Side-chain changes in a minibinder against a Dyadobacter XRE family regulator

The target is an XRE family transcriptional regulator from Dyadobacter. The site considered here spans a helix near its N-terminus, a short strand farther along the chain and the long helix that follows that strand. All structures and changes in binding described here are computed predictions, not laboratory measurements.

Target sequence: MSIVGQRIRKYRKLMGWSQDLLAEKIDRKDKQTISHWETGKSDPSLKELIKLAEVLKATVAQLVGEAPMFEEPRENYVMLKKDDLIELQRKALELEDERIKHLKDQIKALKPSETEESESAEPDSSLE

Starting binder sequence: SIYRLMARGHPDEETGGVRFYFALRPADDEEAGLFITSYVSPDEDVEIGPDEDEPGQSEELVEFFEENRLAFKEIARLLFRRFMRARAQ

The two are predicted to dock like this:
């Protein structure tokens, strides 16, 4: 439950690392120390916090909860209108429906032996 | 209403994809938020969802995310393309 432990865990998971890999990155021999920090059984020293910040590409302030996980200048985030997100969702759904239709058409173009639609197959050969 | 969306991306060296961590916050509320994790494959297939390890996230923001999941997938794809373009330079 410490803020430091929660932050170490989140930054580690963002990197896609196991506790063992994080331990290796900070020159520790095993994951026990990482597990104890993450669960709050012990706290990293200042030297250890500096190393963790370097490896996890965070600041010490971010690790200790004195800054948010994203402490970003304005150029590192965007402002989005709620209605624009809803409209993007609607358009994305329409595109997904079009892709599904396209895939169905491609499947229908496969050789008849790959489908079980022979019962529904039209007997009409094209007169066109 | 207006949201702030922040993102941090890291390459996944084993797969060639990119892992993202997003923070979604109402612009007028510094304490409410939703953390979202994502993985985008090299083929632009997207896995995305609320961070399972973050307790107590805003139920309102989770509901909004789930109602607009495809929009967030498209955002992740756009960021993936920018990330990969920057690495190629």
């Amino acid at each position: 439950m410490s803020i430091v432990g929660q932050r170490i865990r989140k930054y580690r998971k963002l990197m896609g690392w196991s506790q063992d890999l994080l331990a290796e990155k900070i020159d520790r021999k095993d994951k026990q120390t990482i597990s104890h920090w993450e669960t709050g059984k012990s706290d990293p020293s200042l030297k250890e916090l500096i190393k963790l910040a370097e490896v996890l590409k965070a600041t010490v302030a971010q690790l200790v909860g004195e800054a948010p996980m994203f402490e970003e200048p304005r150029e590192n985030y965007v402002m989005l209108k709620k209605d624009d997100l809803i409209e993007l969702q609607r358009k994305a759904l329409e595109l997904e429906d079009e892709r599904i239709k396209h895939l169905k058409d491609q499947i229908k173009a496969l050789k008849p032996s790959e489908t079980e639609e022979s019962e529904s197959a039209e007997p009409d050969s094209s007169l066109e | 209403s207006i949201y702030r969306l922040m993102a941090r991306g890291h390459p996944d060296e084993e797969t060639g994809g990119v892992r993202f961590y997003f923070a979604l916050r109402p612009a007028d509320d510094e304490e409410a938020g939703l953390f979202i994790t994502s993985y985008v494959s090299p083929d632009e297939d997207v896995e995305i969802g609320p961070d399972e390890d973050e307790p107590g996230q805003s139920e309102e923001l989770v509901e909004f995310f789930e109602e607009n999941r495809l929009a967030f997938k498209e955002i992740a794809r756009l960021l993936f393309r920018r990330f990969m373009r920057a690495r190629a330079q």

The binder is an 89-residue minibinder. In the starting model, its first strand pairs with the target strand around V78 and L80, while its helix lies against the long target helix around L85 and Q89. Every mutation is in the binder. Each variant is made from the running best, initially the starting design, and compared with it.

The pair R4Y and E67K appears to have no effect on predicted binding to the target. On the binder's first strand, tyrosine rests against target Y77 and M79 just as arginine does, and position 67 in the binder helix only grazes target Q89 with either charge. A salt bridge appears between binder D51 and target K13, but neither mutation is kept.

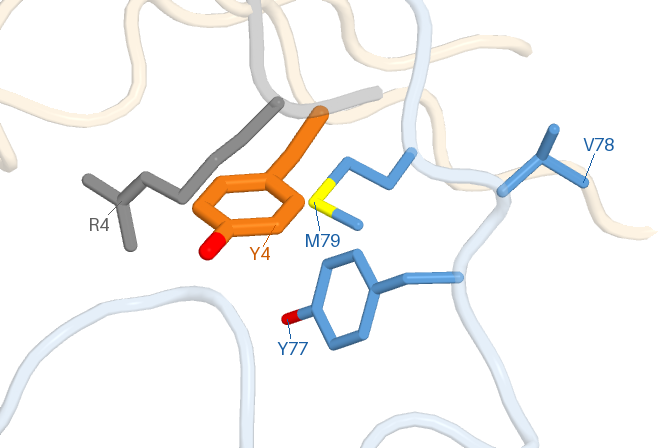
R4Y beside target Y77, V78 and M79, with the old side chain in gray, the new one in orange and target residues in blue. In every panel, a dashed line is a polar contact in that particular model; the discussion ignores those that don't recur across predictions.

The predicted grip of the variant carrying I2K and R4K loosens. Binder I2 and R4 both lie against target M79 beforehand, with R4 also reaching Y77, but the variant cannot be placed reliably. Lysines may cover this nonpolar patch less well, though the two effects cannot be separated. Both mutations are dropped.

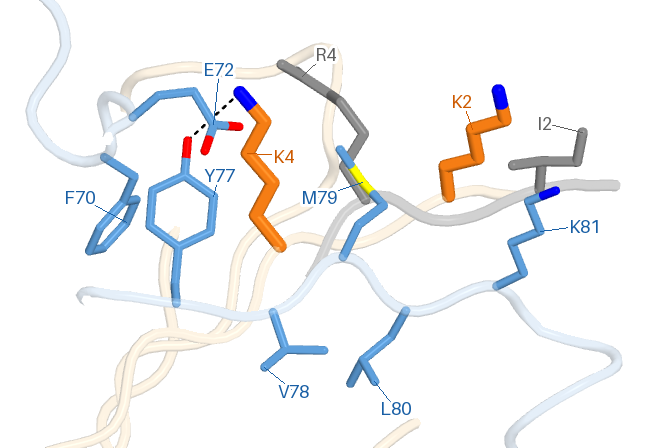
I2K and R4K with target F70, E72 and the strand from Y77 to K81.

Introducing F35Y and A71S into the binder keeps its predicted affinity about level. On the third strand, F35 skims target K10, whereas tyrosine meets target F70. In the helix, serine retains alanine's contacts with target L88 and Q89 and adds hydrogen bonds to the backbone of L85 and Q89. Losses elsewhere, including binder I75 against target L88, may offset these gains. The running best is unchanged.

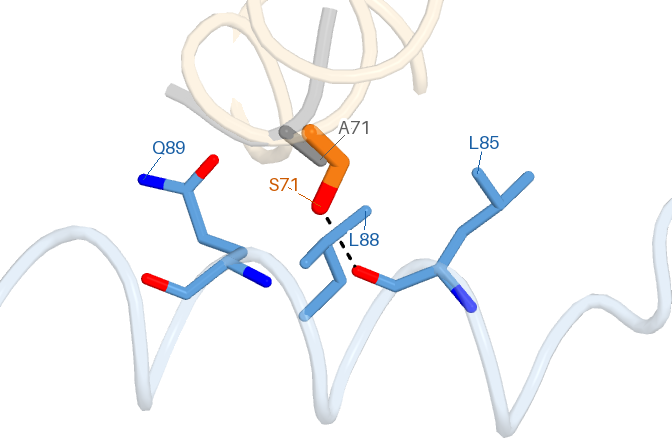
A71S with target L85, L88 and Q89.

L70K appears to impair predicted binding severely. Leucine at this helix position nestles against target Q89, A92 and L93, and its backbone hydrogen bonds to Q89. The lysine variant has no dependable pose to inspect, but a likely cause is the cost of bringing a charge onto a largely nonpolar surface. Leucine stays.

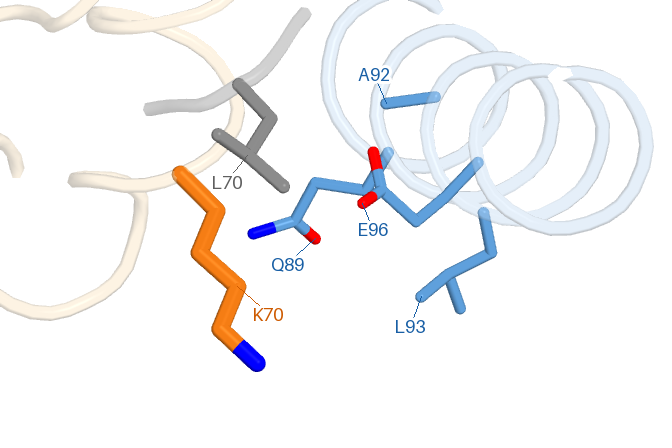
L70K with target Q89, A92, L93 and E96.

The modelled grip of the L70D variant on the target loosens. Again the binder's placement is uncertain. Aspartate is short and charged, so it probably cannot replace leucine against target A92 and L93. Since both signs of charge do harm, the position seems to need hydrophobic contact, and L70 is retained.

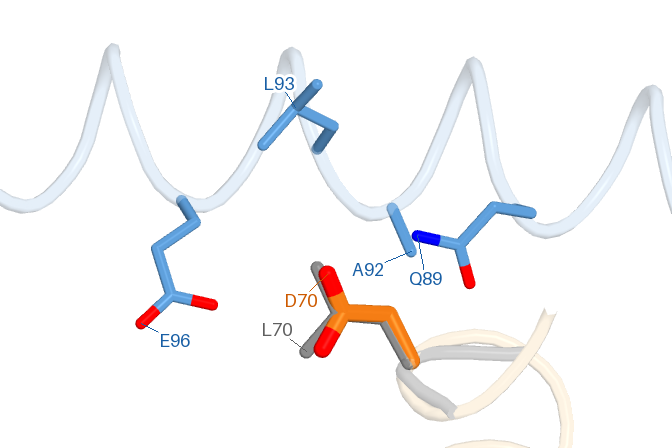
L70D, laid onto the earlier design's pose, with target Q89, A92, L93 and E96.

Introducing Y3W and L79F raises the binder's predicted affinity for the target. Tryptophan preserves tyrosine's backbone hydrogen bond with target L80 and its contacts with K82 and L85. In the binder helix, L79 has no lasting partner, whereas the larger phenylalanine reaches target N76, Y77 and V78. The strand pairing also extends, joining binder A7 to target N76. Fuller coverage of the target strand plausibly helps, although this variant cannot divide the credit. Both mutations enter the running best.

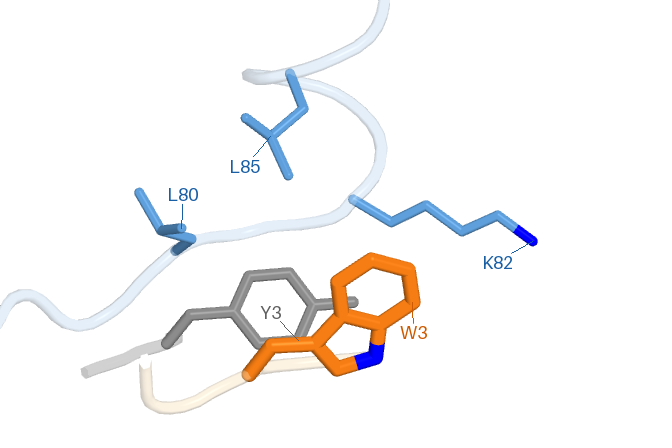
Y3W with target L80, K82 and L85.

F20W appears to leave predicted binding unchanged. This second-strand residue only brushes target L14 with either ring, so the extra bulk adds little direct contact. Phenylalanine stays.

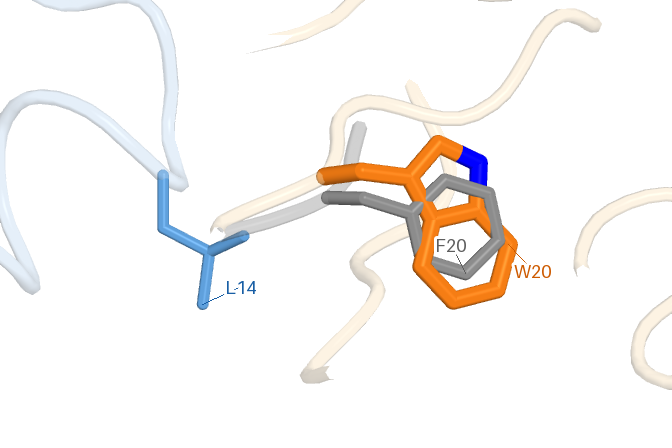
F20W beside target L14.

The computed grip of the F20L variant loosens. Leucine brushes target L14 as phenylalanine does, so direct contact does not explain the result. Elsewhere, binder F35 leaves target K10 and binder I75 leaves target L80. Given that tryptophan is tolerated, a large aromatic at position 20 may support the fold that positions other residues. The mutation is set aside.

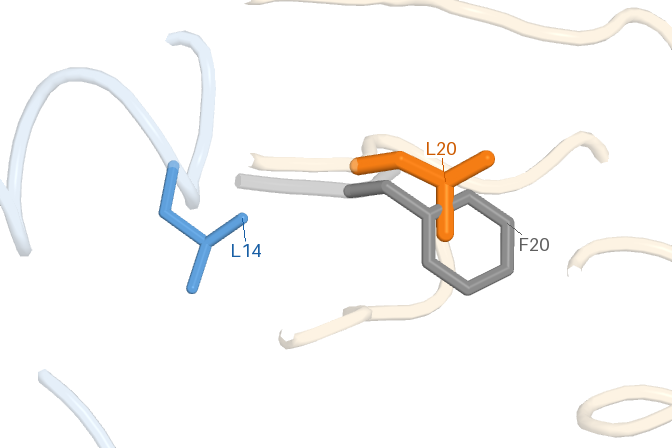
F20L beside target L14.

Introducing R8F and E54Q lowers predicted affinity. In the running best, first-strand R8 lies along target Y11, L14, M69 and F70 and hydrogen bonds to the M69 backbone, while phenylalanine keeps only the F70 contact. Binder loop residue E54 forms salt bridges with target R9 and K10, while neutral glutamine scarcely reaches K10. Either loss could be responsible, and neither mutation is carried forward.

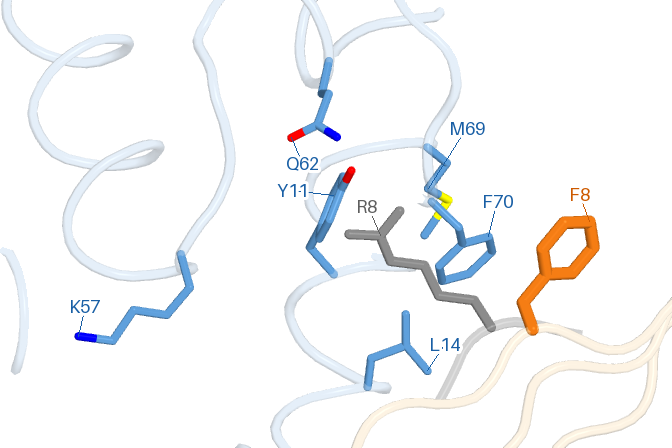
R8F with target residues including Y11, L14, M69 and F70.

The predicted grip of the F64L variant tightens. Phenylalanine in the binder helix contacts target K82, L85 and I86, and leucine keeps only L85. However, binder N68 now meets target L85 and binder F72 meets target L80 and L85, while some other contacts lapse. The smaller side chain may let the helices settle together better, a reason to look at a residue's neighbors when judging it. F64L joins the running best.

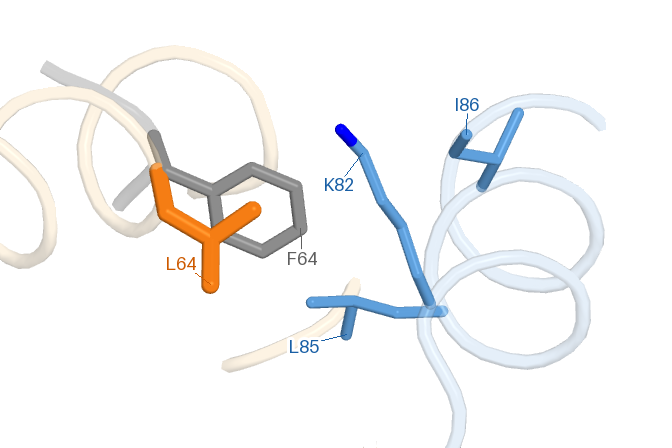
F64L with target K82, L85 and I86.

The reversion W3Y appears to impair predicted binding. Tyrosine maintains the backbone hydrogen bond with target L80 and the contact with K82, but lacks tryptophan's side-chain packing against L80. Binder R8 also loses target Y11 and M69. With position 3 changed alone, the result suggests that the broader ring is useful in this design, and W3 stays.

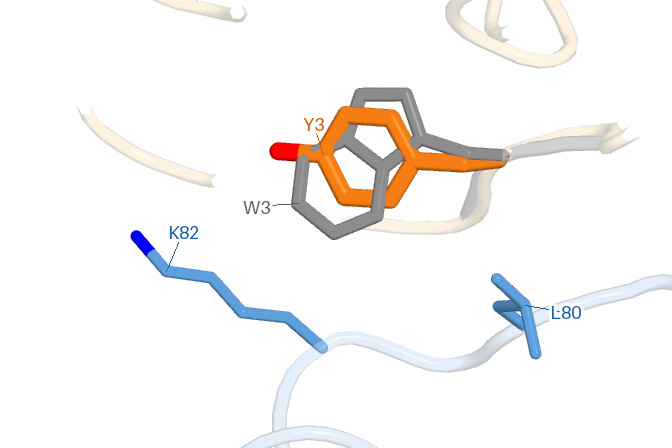
W3Y, with the old binder laid onto the new pose, beside target L80 and K82.

Introducing D45I keeps predicted affinity where it is. Neither aspartate nor isoleucine at this fourth-strand position engages the target consistently in these models, so the added hydrophobic surface seems to have no partner. The mutation is not kept.

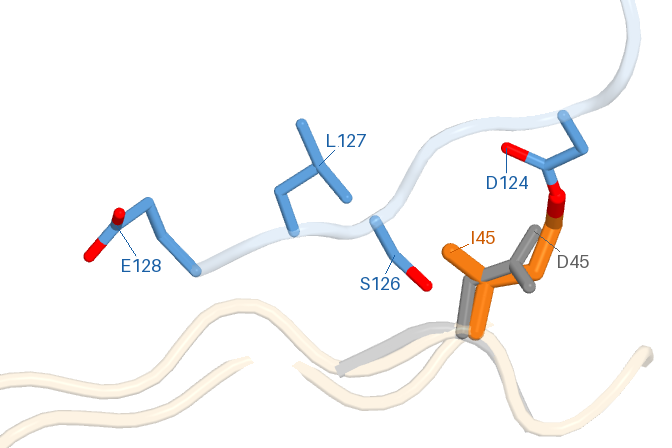
D45I with target D124, S126, L127 and E128.

R25E appears to improve predicted binding greatly. Arginine on the second strand makes no stable contact with the target, whereas glutamate forms a salt bridge with target K10. That target helix also carries R7, R9, R12 and K13, so reversing the charge probably replaces repulsion with attraction. Binder R8 shifts too, leaving target Y11 and M69 for M15 and the backbone of L56. A residue with no direct contact can thus be worth changing when it lies near a charged patch. R25E becomes part of the running best.

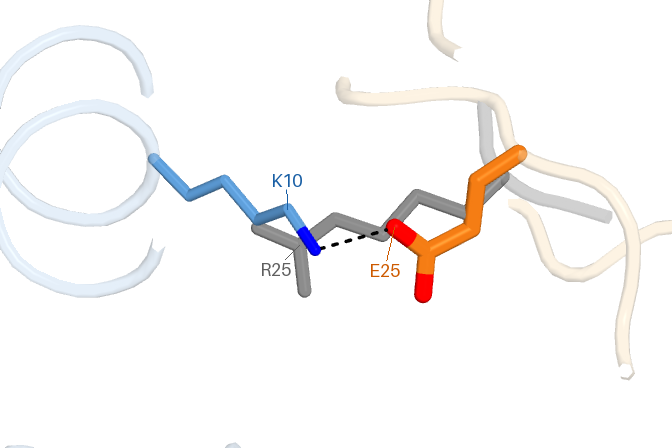
R25E, with the old binder laid onto the new pose, beside target K10.

The modelled grip of the R82E variant neither tightens nor loosens. Arginine, late in the binder helix, hydrogen bonds to the backbone of target R74, and glutamate finds no regular partner. That bond seems dispensable, and extra negative charge here brings no evident benefit. The running best keeps R82.

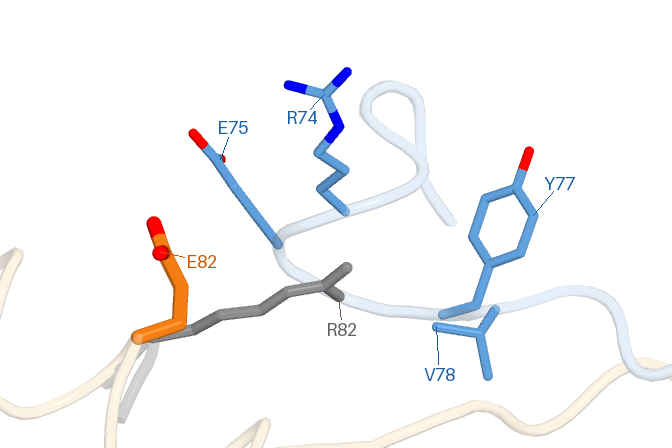
R82E with target R74, E75, Y77 and V78.

Introducing A23V leaves predicted affinity about the same. Alanine on the second strand hardly reaches target L14, while valine sits against both K10 and L14. The added contact does not translate into a gain, and alanine stays.

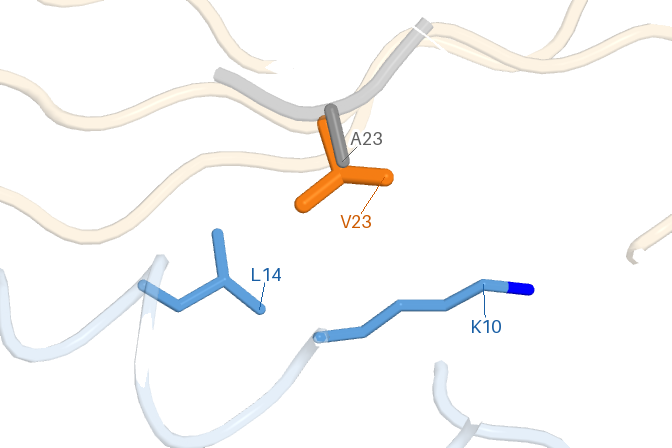
A23V with target K10 and L14.

G33V appears to have no effect on computed binding. The loop glycine has no persistent contact, and valine only skims target R9 and K10, probably burying too little surface to matter. It is not carried forward.

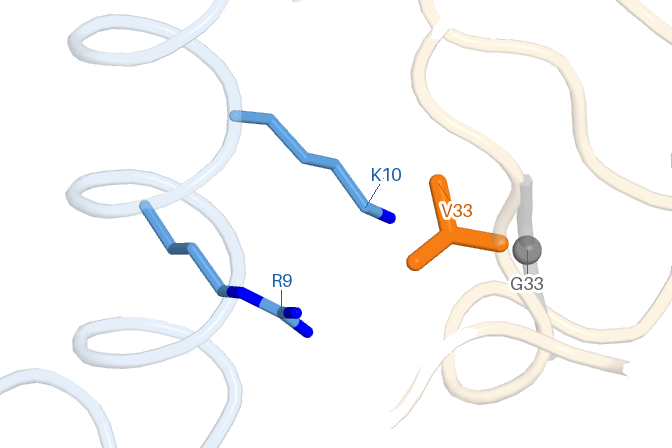
G33V with target R9 and K10.

The predicted grip of the D45H variant holds steady. In the current running best, D45 forms a salt bridge with target R99, which histidine gives up without a replacement. The same bridge disappears with R82E, A23V and G33V at no apparent cost, suggesting that it contributes little. Aspartate stays.

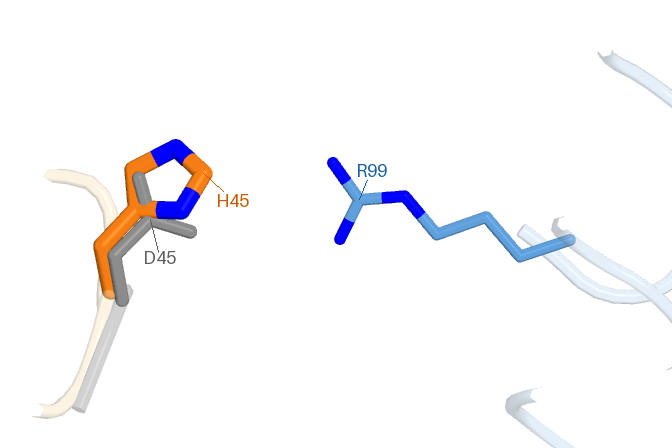
D45H beside target R99.

Introducing W3Y and G33V together keeps predicted affinity about level. Tyrosine again loses the side-chain contact with target L80 while holding the backbone bond, and valine now rests on target K10. Binder N68 and R69 also gain contacts with target Q89. These additions may compensate, or E25 may make the design less reliant on tryptophan than it is in the earlier reversion. The variant cannot distinguish these explanations, and neither mutation is kept.

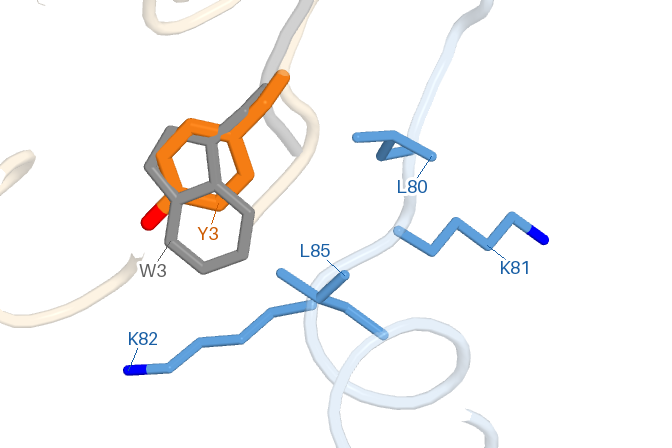
W3Y with target L80, K81, K82 and L85.

The best design overall carries Y3W, R25E, F64L and L79F. It is predicted to bind far better than the start, and its interface is modelled with confidence.

Final binder sequence: SIWRLMARGHPDEETGGVRFYFALEPADDEEAGLFITSYVSPDEDVEIGPDEDEPGQSEELVELFEENRLAFKEIARLFFRRFMRARAQ

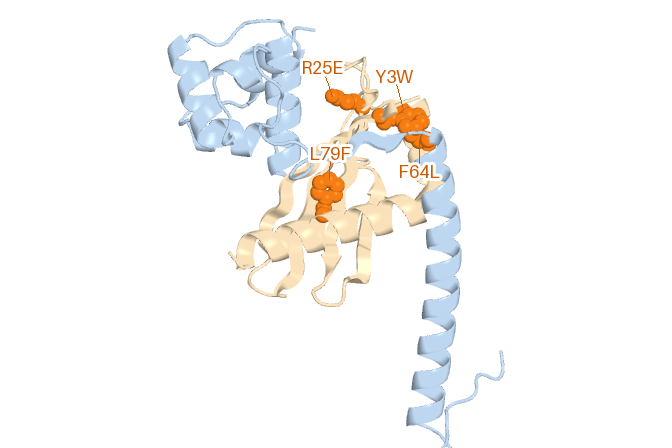
The whole final complex, with the target in pale blue, the binder in pale orange and the side chains that differ from the start as orange spheres.

The predictions favor a binder that pairs its first strand with the target's, through backbone hydrogen bonds from binder positions 1, 3, 5 and 7, and covers that strand with large side chains. Tryptophan at position 3 lies against target L80, although its advantage over tyrosine depends on the rest of the design. Phenylalanine at 79 covers target N76 to V78, but is never tested alone. Against the long target helix, the models prefer leucine at binder position 70 and leucine over phenylalanine at 64. At binder position 20 they favor an aromatic ring, probably for structural support.

Facing the target's basic N-terminal helix, the predictions favor acidic side chains, most clearly glutamate at binder position 25, with binder E30, D51 and E54 also forming salt bridges. They argue against a charge at position 70, leucine at 20, lysines at 2 and 4 together, and the combination of R8F and E54Q. The mutations tried at binder positions 23, 33, 45 and 82 make little predicted difference, even where they add or remove a contact.